# Reading the interface of a minibinder for a Lactobacillaceae transcription regulator

The target is a transcription regulator from Lactobacillaceae, possibly just one domain of it.

Target sequence: MVTVILEKIEQQYKSLSKQQKKLADFILKNPNDIISLTSKEVGEKADVSTATVVRFAQQQGLDTFADLKIAIASQLSSGKVIVDAVIDRNDSTKVMSEKLEQVYASSVQKSYAMLKIADIDKSVKLINAANNIYILGVGTSGLIAYDLYHKFNRYGIKTFYETDSHMNLEFLTSATKDDVVIAISYSGKTKEVAVGTEYAFENKIPVISITRTDSNLINSSNVVLGVPDNERTIRVAAIASKLSTMYVADLLFISIMQERFGMMKDSAIRTNQLVNKLKDK

Starting minibinder: MTEQPRRIAQENLEAALRGGPPNLFAQVFEIMRNYRAGLMAAFRAEGGLSEDEVTEQADMPVEQYLSEVLKRVRRVARAQLEAERRRRQ

A model of the two together, with the target as the first chain:
Amino acid sequence: MVTVILEKIEQQYKSLSKQQKKLADFILKNPNDIISLTSKEVGEKADVSTATVVRFAQQQGLDTFADLKIAIASQLSSGKVIVDAVIDRNDSTKVMSEKLEQVYASSVQKSYAMLKIADIDKSVKLINAANNIYILGVGTSGLIAYDLYHKFNRYGIKTFYETDSHMNLEFLTSATKDDVVIAISYSGKTKEVAVGTEYAFENKIPVISITRTDSNLINSSNVVLGVPDNERTIRVAAIASKLSTMYVADLLFISIMQERFGMMKDSAIRTNQLVNKLKDK
Amino acid sequence: MTEQPRRIAQENLEAALRGGPPNLFAQVFEIMRNYRAGLMAAFRAEGGLSEDEVTEQADMPVEQYLSEVLKRVRRVARAQLEAERRRRQ
Repeated sequence: MVTVILEKIEQQYKSLSKQQKKLADFILKNPNDIISLTSKEVGEKADVSTATVVRFAQQQGLDTFADLKIAIASQLSSGKVIVDAVIDRNDSTKVMSEKLEQVYASSVQKSYAMLKIADIDKSVKLINAANNIYILGVGTSGLIAYDLYHKFNRYGIKTFYETDSHMNLEFLTSATKDDVVIAISYSGKTKEVAVGTEYAFENKIPVISITRTDSNLINSSNVVLGVPDNERTIRVAAIASKLSTMYVADLLFISIMQERFGMMKDSAIRTNQLVNKLKDK
Repeated sequence: MTEQPRRIAQENLEAALRGGPPNLFAQVFEIMRNYRAGLMAAFRAEGGLSEDEVTEQADMPVEQYLSEVLKRVRRVARAQLEAERRRRQ
């Protein structure tokens, strides 16, 4: 049984056919309603064929529409699923607080479900092999870029980033094949980031992008750390995208520190052994 | 002939509801899968239907009954979640 079926549907939304997008829209907007409907009734309400509804369930890895209904019902009843909350104009501060908690939880849960650990591992290898790290990111992604830059430099990992995006491009002109670029652009539509990633990719500098899986940055990246599509989270999309991007960046950071901690421990042992030889004189 | 699979599913549902969590939705999944298999076997026994037709004939009553089942199951699951929260306060 799929415990995160609604998030799975959201993650694949951009790859769905026109008819499947109509059905996904209906399901994601009204998940409680679908539980009381047959496949025929869903098809009527979503303006798609019954066959489309059945095939959609199969694309989720389920045998039947009945299985899809059970998966959705299970998810909604567990309290684990956070269908993205729509903040209403009339919501009290208390209700807004509750809905925001749901948005936070949903953003983390979707990022977790979507992220491929093998891509994190590959990114760690590229970063640990690199002499210098160059980070690209503006606006909200720039906040995450700066946070990552600050943490890397605190631990002696040479990382270049400035809030002025022109300076970041100037830094890139010094990068070589022995360096790495981390590009952070949730939408993948940030011009300065796109220019930098294309330059790096064309010059054979490894590029790791934290971006949506349908982003144009994919074409100029050696590794893509995907973040969920939060466009369906009206009014709070920027908050959800920020949290999703930060989750990926934080996981990348702690994974690098975990790897380097082991290497630093081994190096400290070798250094101590070498220093002890000097004492034997 | 098609009444027996539904009666069996109903009996198993009532037993699952008396037993309560933790596996209520997993039990519903199995109950509905067995109901569907029973209907498919009954329709195959009638003859004259392709496998696709057997599937279509079974899926409609399964989906209809499942809507009723999920209403009851969700109500029970909701009540149990609320009781659990009270114990933690």

Every structure here is computed, and every verdict on binding comes from a prediction about the interface, not from a measurement.

## Helix 2 and neighbouring contacts

Design 1 changes G to S at position 38, in the binder's helix 2. The glycine has no lasting contact with the target. Does predicted binding go up, go down or stay flat?

Result: Down. The serine makes no lasting contact either, so the contacts do not explain the loss. The starting sequence remains the working design, the best so far and the base for the next mutation.

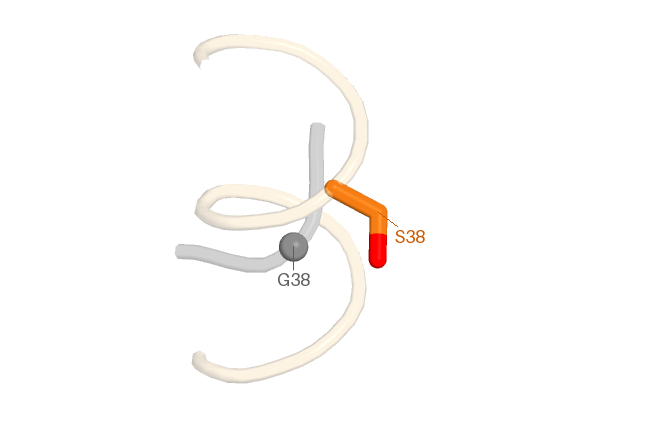
G to S at binder position 38, with no target residue near enough to draw; in the close-ups, old side chains are gray, new ones orange and target residues blue. Dashes in these pictures mark polar contacts in a single prediction; the text follows the consensus of the predictions, so the two can differ.

Design 2 changes R to P at position 36 and L to M at position 66. R36 rests against the target's T64, while L66, in helix 3, lies against the target's A66, K69 and I70. Would the pair tighten or loosen the modelled grip?

Result: Loosen it greatly. The variant cannot be placed reliably on the target, and both mutations are dropped. Proline lacks a backbone hydrogen-bond donor and may distort helix 2, while flexible methionine may fill the leucine's space less well. Either could be responsible.

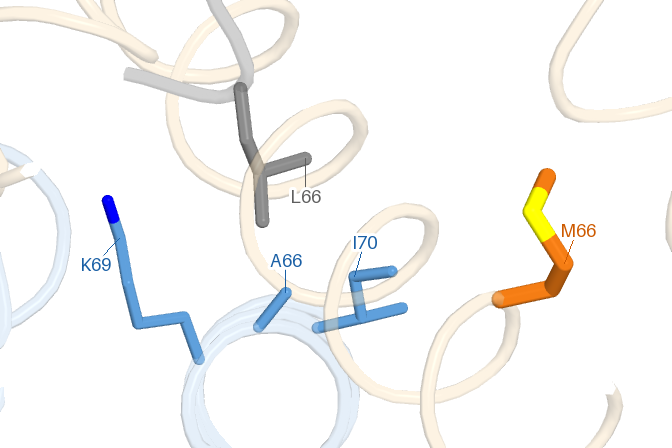
L to M at binder position 66, shown with the target's A66, K69 and I70.

Design 3 changes A to L at position 26, a helix 2 residue with no persistent target contact. Is that predicted to be favourable or unfavourable for binding?

Result: Strongly unfavourable, so the alanine stays. No trustworthy bound arrangement emerges. In the earlier pose, a leucine here would sit near the target's M1, so crowding is possible, though it is only a guess.

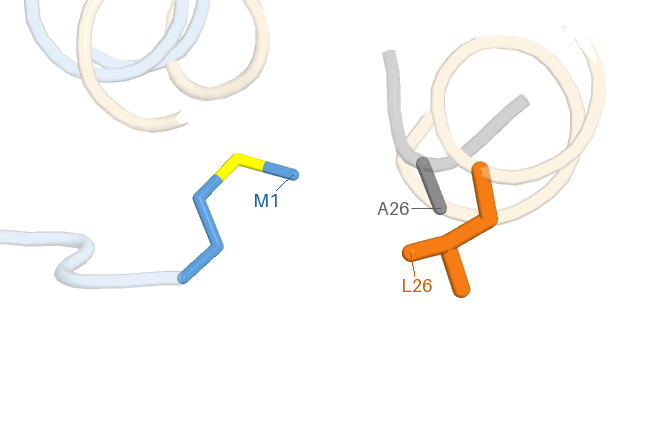
A to L at binder position 26, shown with the target's M1.

## Along helix 3

Design 4 changes S to Q at position 67 and R to H at position 74. S67 nestles against the target's S36 and hydrogen-bonds to its backbone and to the target's K69. R74 hydrogen-bonds to the target's N32 and leans on its I35. Is this variant expected to bind better than the working design, worse or the same?

Result: Much worse, with no dependable placement, and neither mutation is kept. Glutamine may be too long for the serine's close-range bonds, and histidine may fall short of the arginine's partners. The two effects cannot be separated.

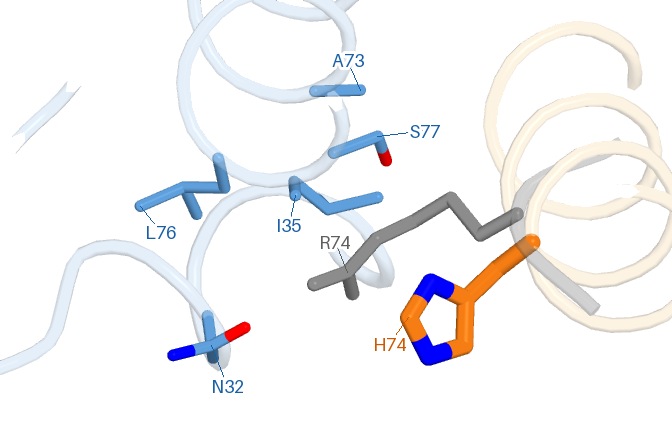
R to H at binder position 74, shown with the target's N32, I35, A73, L76 and S77.

Design 5 changes Q to N at position 80, farther along helix 3, where the glutamine has no regular partner on the target. Is computed binding up, down or flat?

Result: Up, and this becomes the working design. The asparagine, shorter by one methylene, has no regular partner either. An indirect effect on the helix is conceivable, but the contacts offer no explanation.

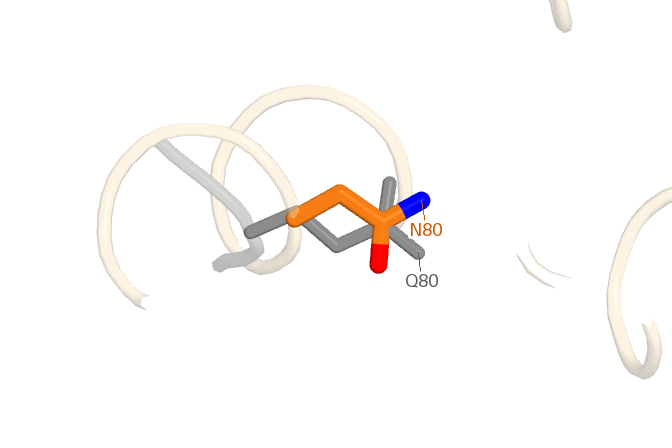
Q to N at binder position 80, with no target residue within drawing range.

Design 6 changes F to L at position 25 and E to W at position 63. F25, in helix 2, covers the target's A73, S74 and S77. E63 hydrogen-bonds to the target's S39 and its backbone, touches the target's F65, and uses its own backbone to bond with the target's K69. Would the predicted hold tighten or loosen?

Result: It loosens sharply, leaving no credible bound model, and the pair is discarded. Leucine offers less surface than a phenyl ring, and bulky tryptophan is unlikely to reproduce the glutamate's hydrogen bonds. Both are plausible costs, but their shares are unknown.

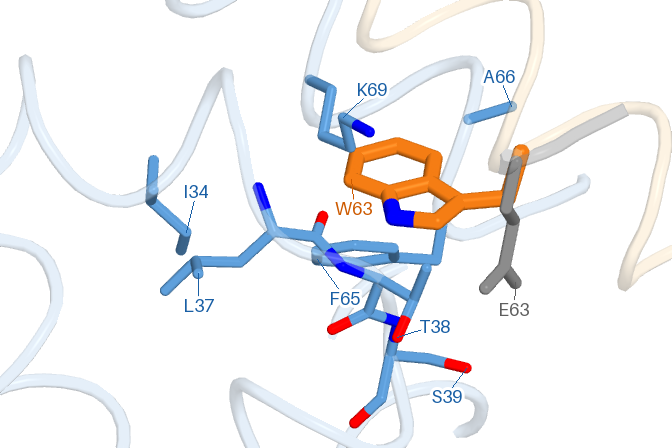
E to W at binder position 63, shown with the target's I34, L37, T38, S39, F65, A66 and K69.

Design 7 changes R to I at position 74 and L to R at position 81. In the working design, R74 hydrogen-bonds to the target's N32 and S77 and lies against its I35, A73 and L76. L81 only grazes the target's S77 and S78. Does the prediction find this pair favourable or unfavourable?

Result: Favourable, and both mutations join N80 in the working design. I74 gives up the hydrogen bonds and sits against the target's A73, L76 and S77. R81 bonds to the backbone of the target's S77 and rests on its S78. The binder's unchanged R78 also engages, bonding to the backbone of the target's L76 and touching its S77.

The likely logic is that isoleucine suits a largely nonpolar patch, while arginines can donate hydrogen bonds to exposed backbone carbonyls nearby. Neither mutation can take the credit alone.

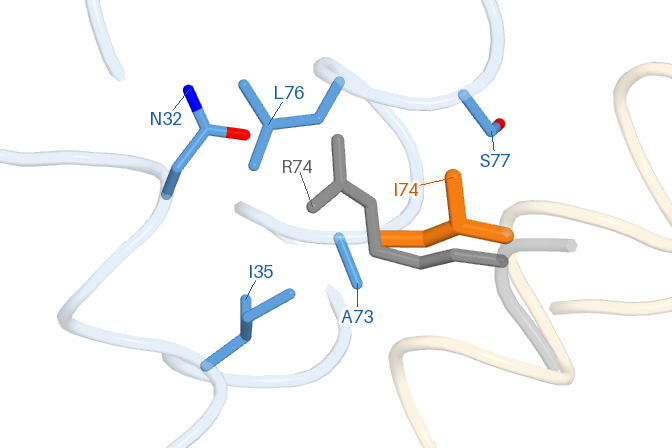
R to I at binder position 74, shown with the target's N32, I35, A73, L76 and S77.

## The two ends of helix 3

Design 8 changes Q to E at position 64, where the glutamine just brushes the target's T38. Should we expect better binding than the working design, worse or the same?

Result: Far worse, so Q64 stays. The glutamate finds no stable partner and the binder shifts on the target. Binder L66 loses the target's K69, I74 loses the target's L76, and R81 loses its bond to the backbone of the target's S77. Perhaps a negative charge beside the binder's E63 is unwelcome, but the faint original contact hardly explains so large a drop.

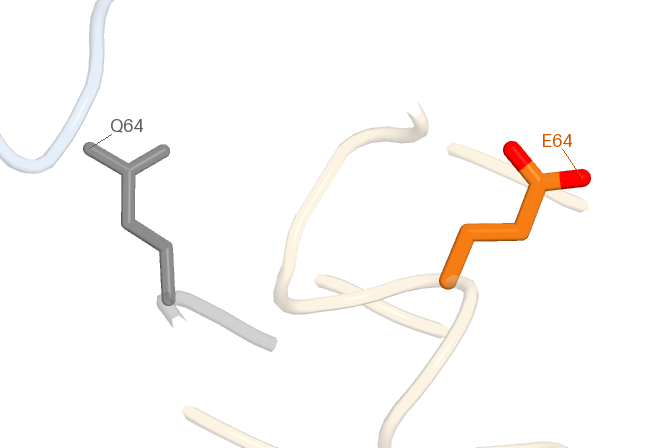
Q to E at binder position 64, with no target residue near enough to appear.

Design 9 changes E to Y at position 63, on its own. E63 lies against the target's T38 and F65 and hydrogen-bonds to its S39, backbone included. Does modelled binding rise, fall or stay level?

Result: It falls steeply, and the glutamate is retained. As in the variant carrying tryptophan here, the binder has no convincing position on the target. This time the mutation is isolated, suggesting that a large ring fits poorly where a slim polar side chain meets the target's S39.

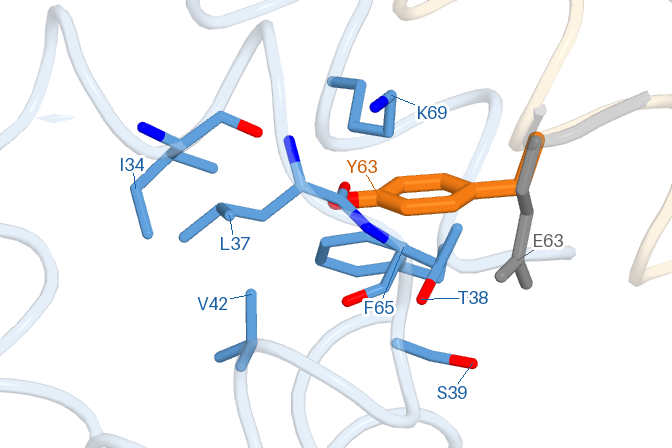
E to Y at binder position 63, shown with the target's I34, L37, T38, S39, V42, F65 and K69.

Design 10 changes R to Q at position 81. The arginine bonds to the backbone of the target's S77 and rests on its S78. Would this tighten or loosen the computed grip?

Result: Neither, likely, and the working design keeps R81. Glutamine only skims those two serines, and the contacts from binder L66 to target K69 and from binder I74 to target L76 also lapse. The arginine's hydrogen bond therefore seems dispensable. This hints that position 74 matters more in design 7, without proving it.

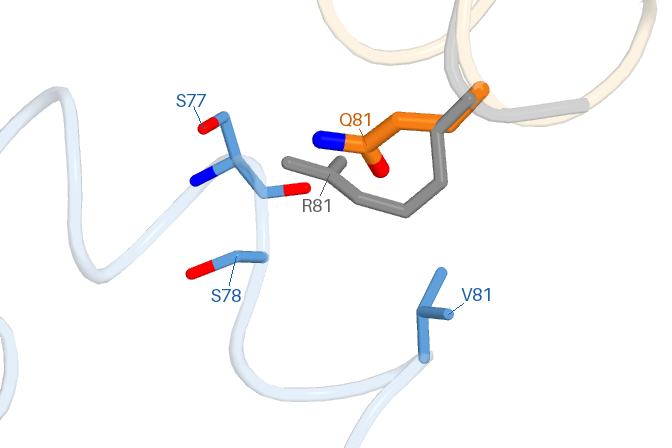
R to Q at binder position 81, shown with the target's S77, S78 and V81.

Design 11 changes A to R at position 77. This binder alanine makes only glancing contact with the target's S77. Is the mutation expected to be favourable or unfavourable?

Result: Unfavourable, so it is set aside. The arginine still only glances off that serine, but other contacts rearrange. Binder S67 moves its hydrogen bond from the backbone of the target's S36 to that of I35, binder L70 gains the target's I70, and R81 gains a bond to the backbone of the target's S78. Meanwhile I74 loses the target's L76 and S77. The bulkier residue may unseat I74, at a cost that the new contacts do not repay.

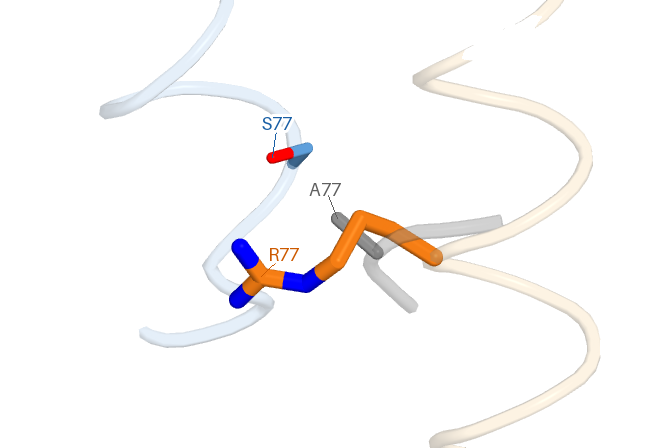
A to R at binder position 77, shown with the target's S77.

## Around the target's T64 and S36 to S39

Design 12 changes R to S at position 36, the helix 2 residue resting on the target's T64. Is predicted binding better than in the working design, worse or the same?

Result: Much worse, with no reliable bound structure, and R36 stays. Serine is less disruptive to a helix than the proline of design 2, so the arginine itself appears to matter. Its reach may be needed, and its charge may complement the target's nearby D63 and D67, although no salt bridge is seen.

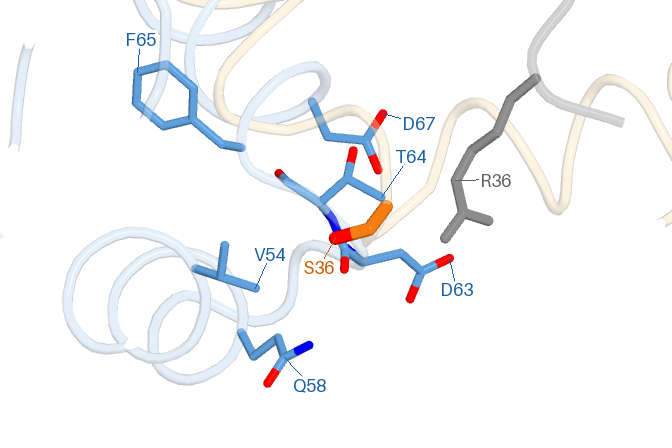
R to S at binder position 36, shown with the target's V54, Q58, D63, T64, F65 and D67.

Design 13 changes Q to N at position 64 and S to Y at position 67. Q64 lightly touches the target's T38. S67 sits against the target's S36, bonding to its backbone and to the target's K69. Is predicted binding up, down or flat?

Result: Down a long way, and neither mutation is carried forward. N64 has no lasting contact, and Y67 touches the target's S36 but makes neither hydrogen bond. Binder E63 also loses the target's F65, and I74 loses the target's L76 and S77. Tyrosine may wedge the helix away, but since design 8 also suffers on replacing Q64, position 67 cannot be singled out.

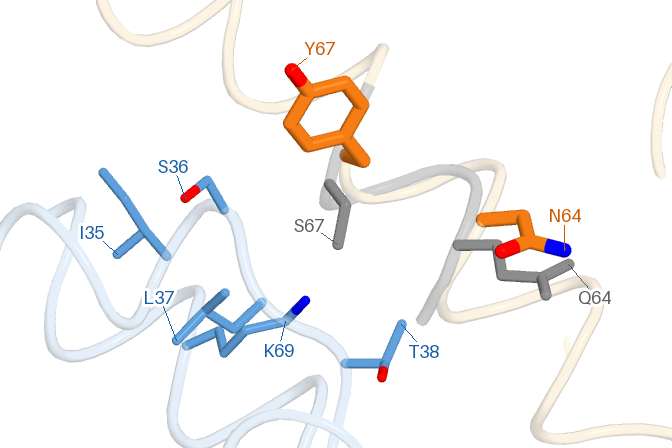
S to Y at binder position 67 and Q to N at position 64, shown with the target's I35, S36, L37, T38 and K69.

Design 14 changes E to Q at position 63, where the glutamate touches the target's T38 and F65 and hydrogen-bonds to its S39. Would the modelled grip tighten or loosen?

Result: Probably neither, so the working design is unchanged. Q63 keeps both bonds to the target's S39 and the contact with its F65, and bonds through its own backbone to the target's K69. As in design 10, binder L66 loses the target's K69 and I74 loses the target's L76, at no evident cost. Set beside the aromatic variants, this suggests that shape and hydrogen bonding matter more here than negative charge.

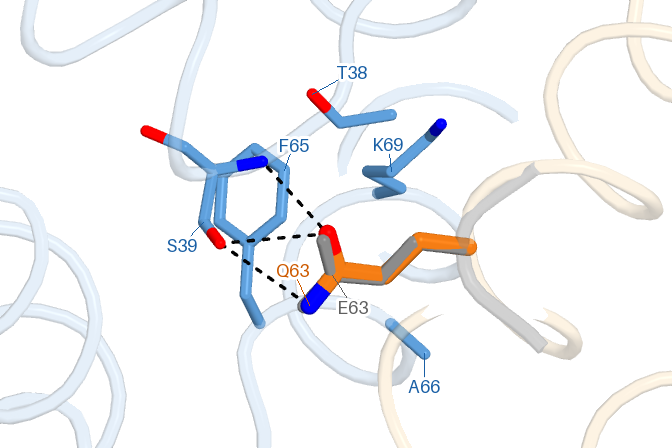
E to Q at binder position 63, shown with the target's T38, S39, F65, A66 and K69.

## What this target wants from a binder

The best overall is design 7, which carries Q to N at position 80, R to I at position 74 and L to R at position 81. Its interface is modelled with confidence, and it is predicted to bind far better than the starting design.

Final sequence: MTEQPRRIAQENLEAALRGGPPNLFAQVFEIMRNYRAGLMAAFRAEGGLSEDEVTEQADMPVEQYLSEVLKRVIRVARANREAERRRRQ

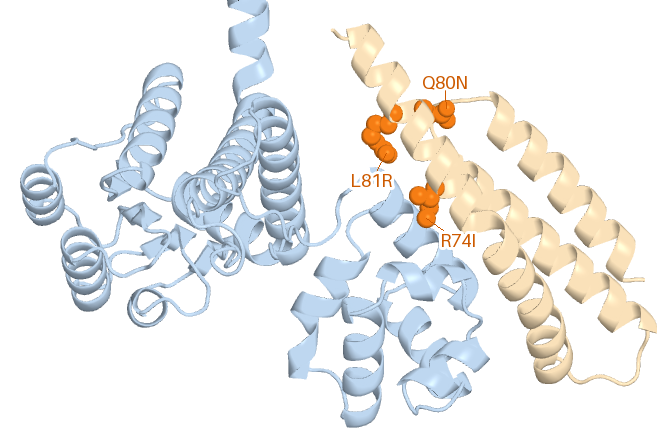
The whole final complex, with the target in pale blue, the binder in pale orange and the side chains that differ from the start as orange spheres.

The predictions favour a nonpolar centre built from two binder helices. From helix 2, F25 covers the target's M1, A73, S74 and S77, while V28, F29 and M32 gather around the target's I70. From helix 3, L66 and L70 lie along the target's I35, A66, K69, I70 and A73, and I74 extends the patch to its L76 and S77. This rests mainly on the modelled contacts, since none of these positions is mutated alone.

Around that centre, the predictions favour polar side chains of suitable size. Binder position 63 takes glutamate or glutamine to bond with the target's S39, and position 36 prefers arginine beside the target's T64. A small serine at 67 seems to suit the target's S36 and K69, though its replacements come only in pairs. Binder R78 and R81 reach the target's backbone, with glutamine doing about as well at 81. Asparagine is preferred to glutamine at 80, for reasons the contacts do not show.

The predictions argue against an aromatic ring at binder position 63, the loss of arginine at 36, glutamate at 64, and larger residues in place of A26, G38 or A77. The binder's A26, G38, Q64 and A77 touch the target little or not at all, yet mutating each one lowers predicted binding, so a position without strong contacts is not necessarily free to change.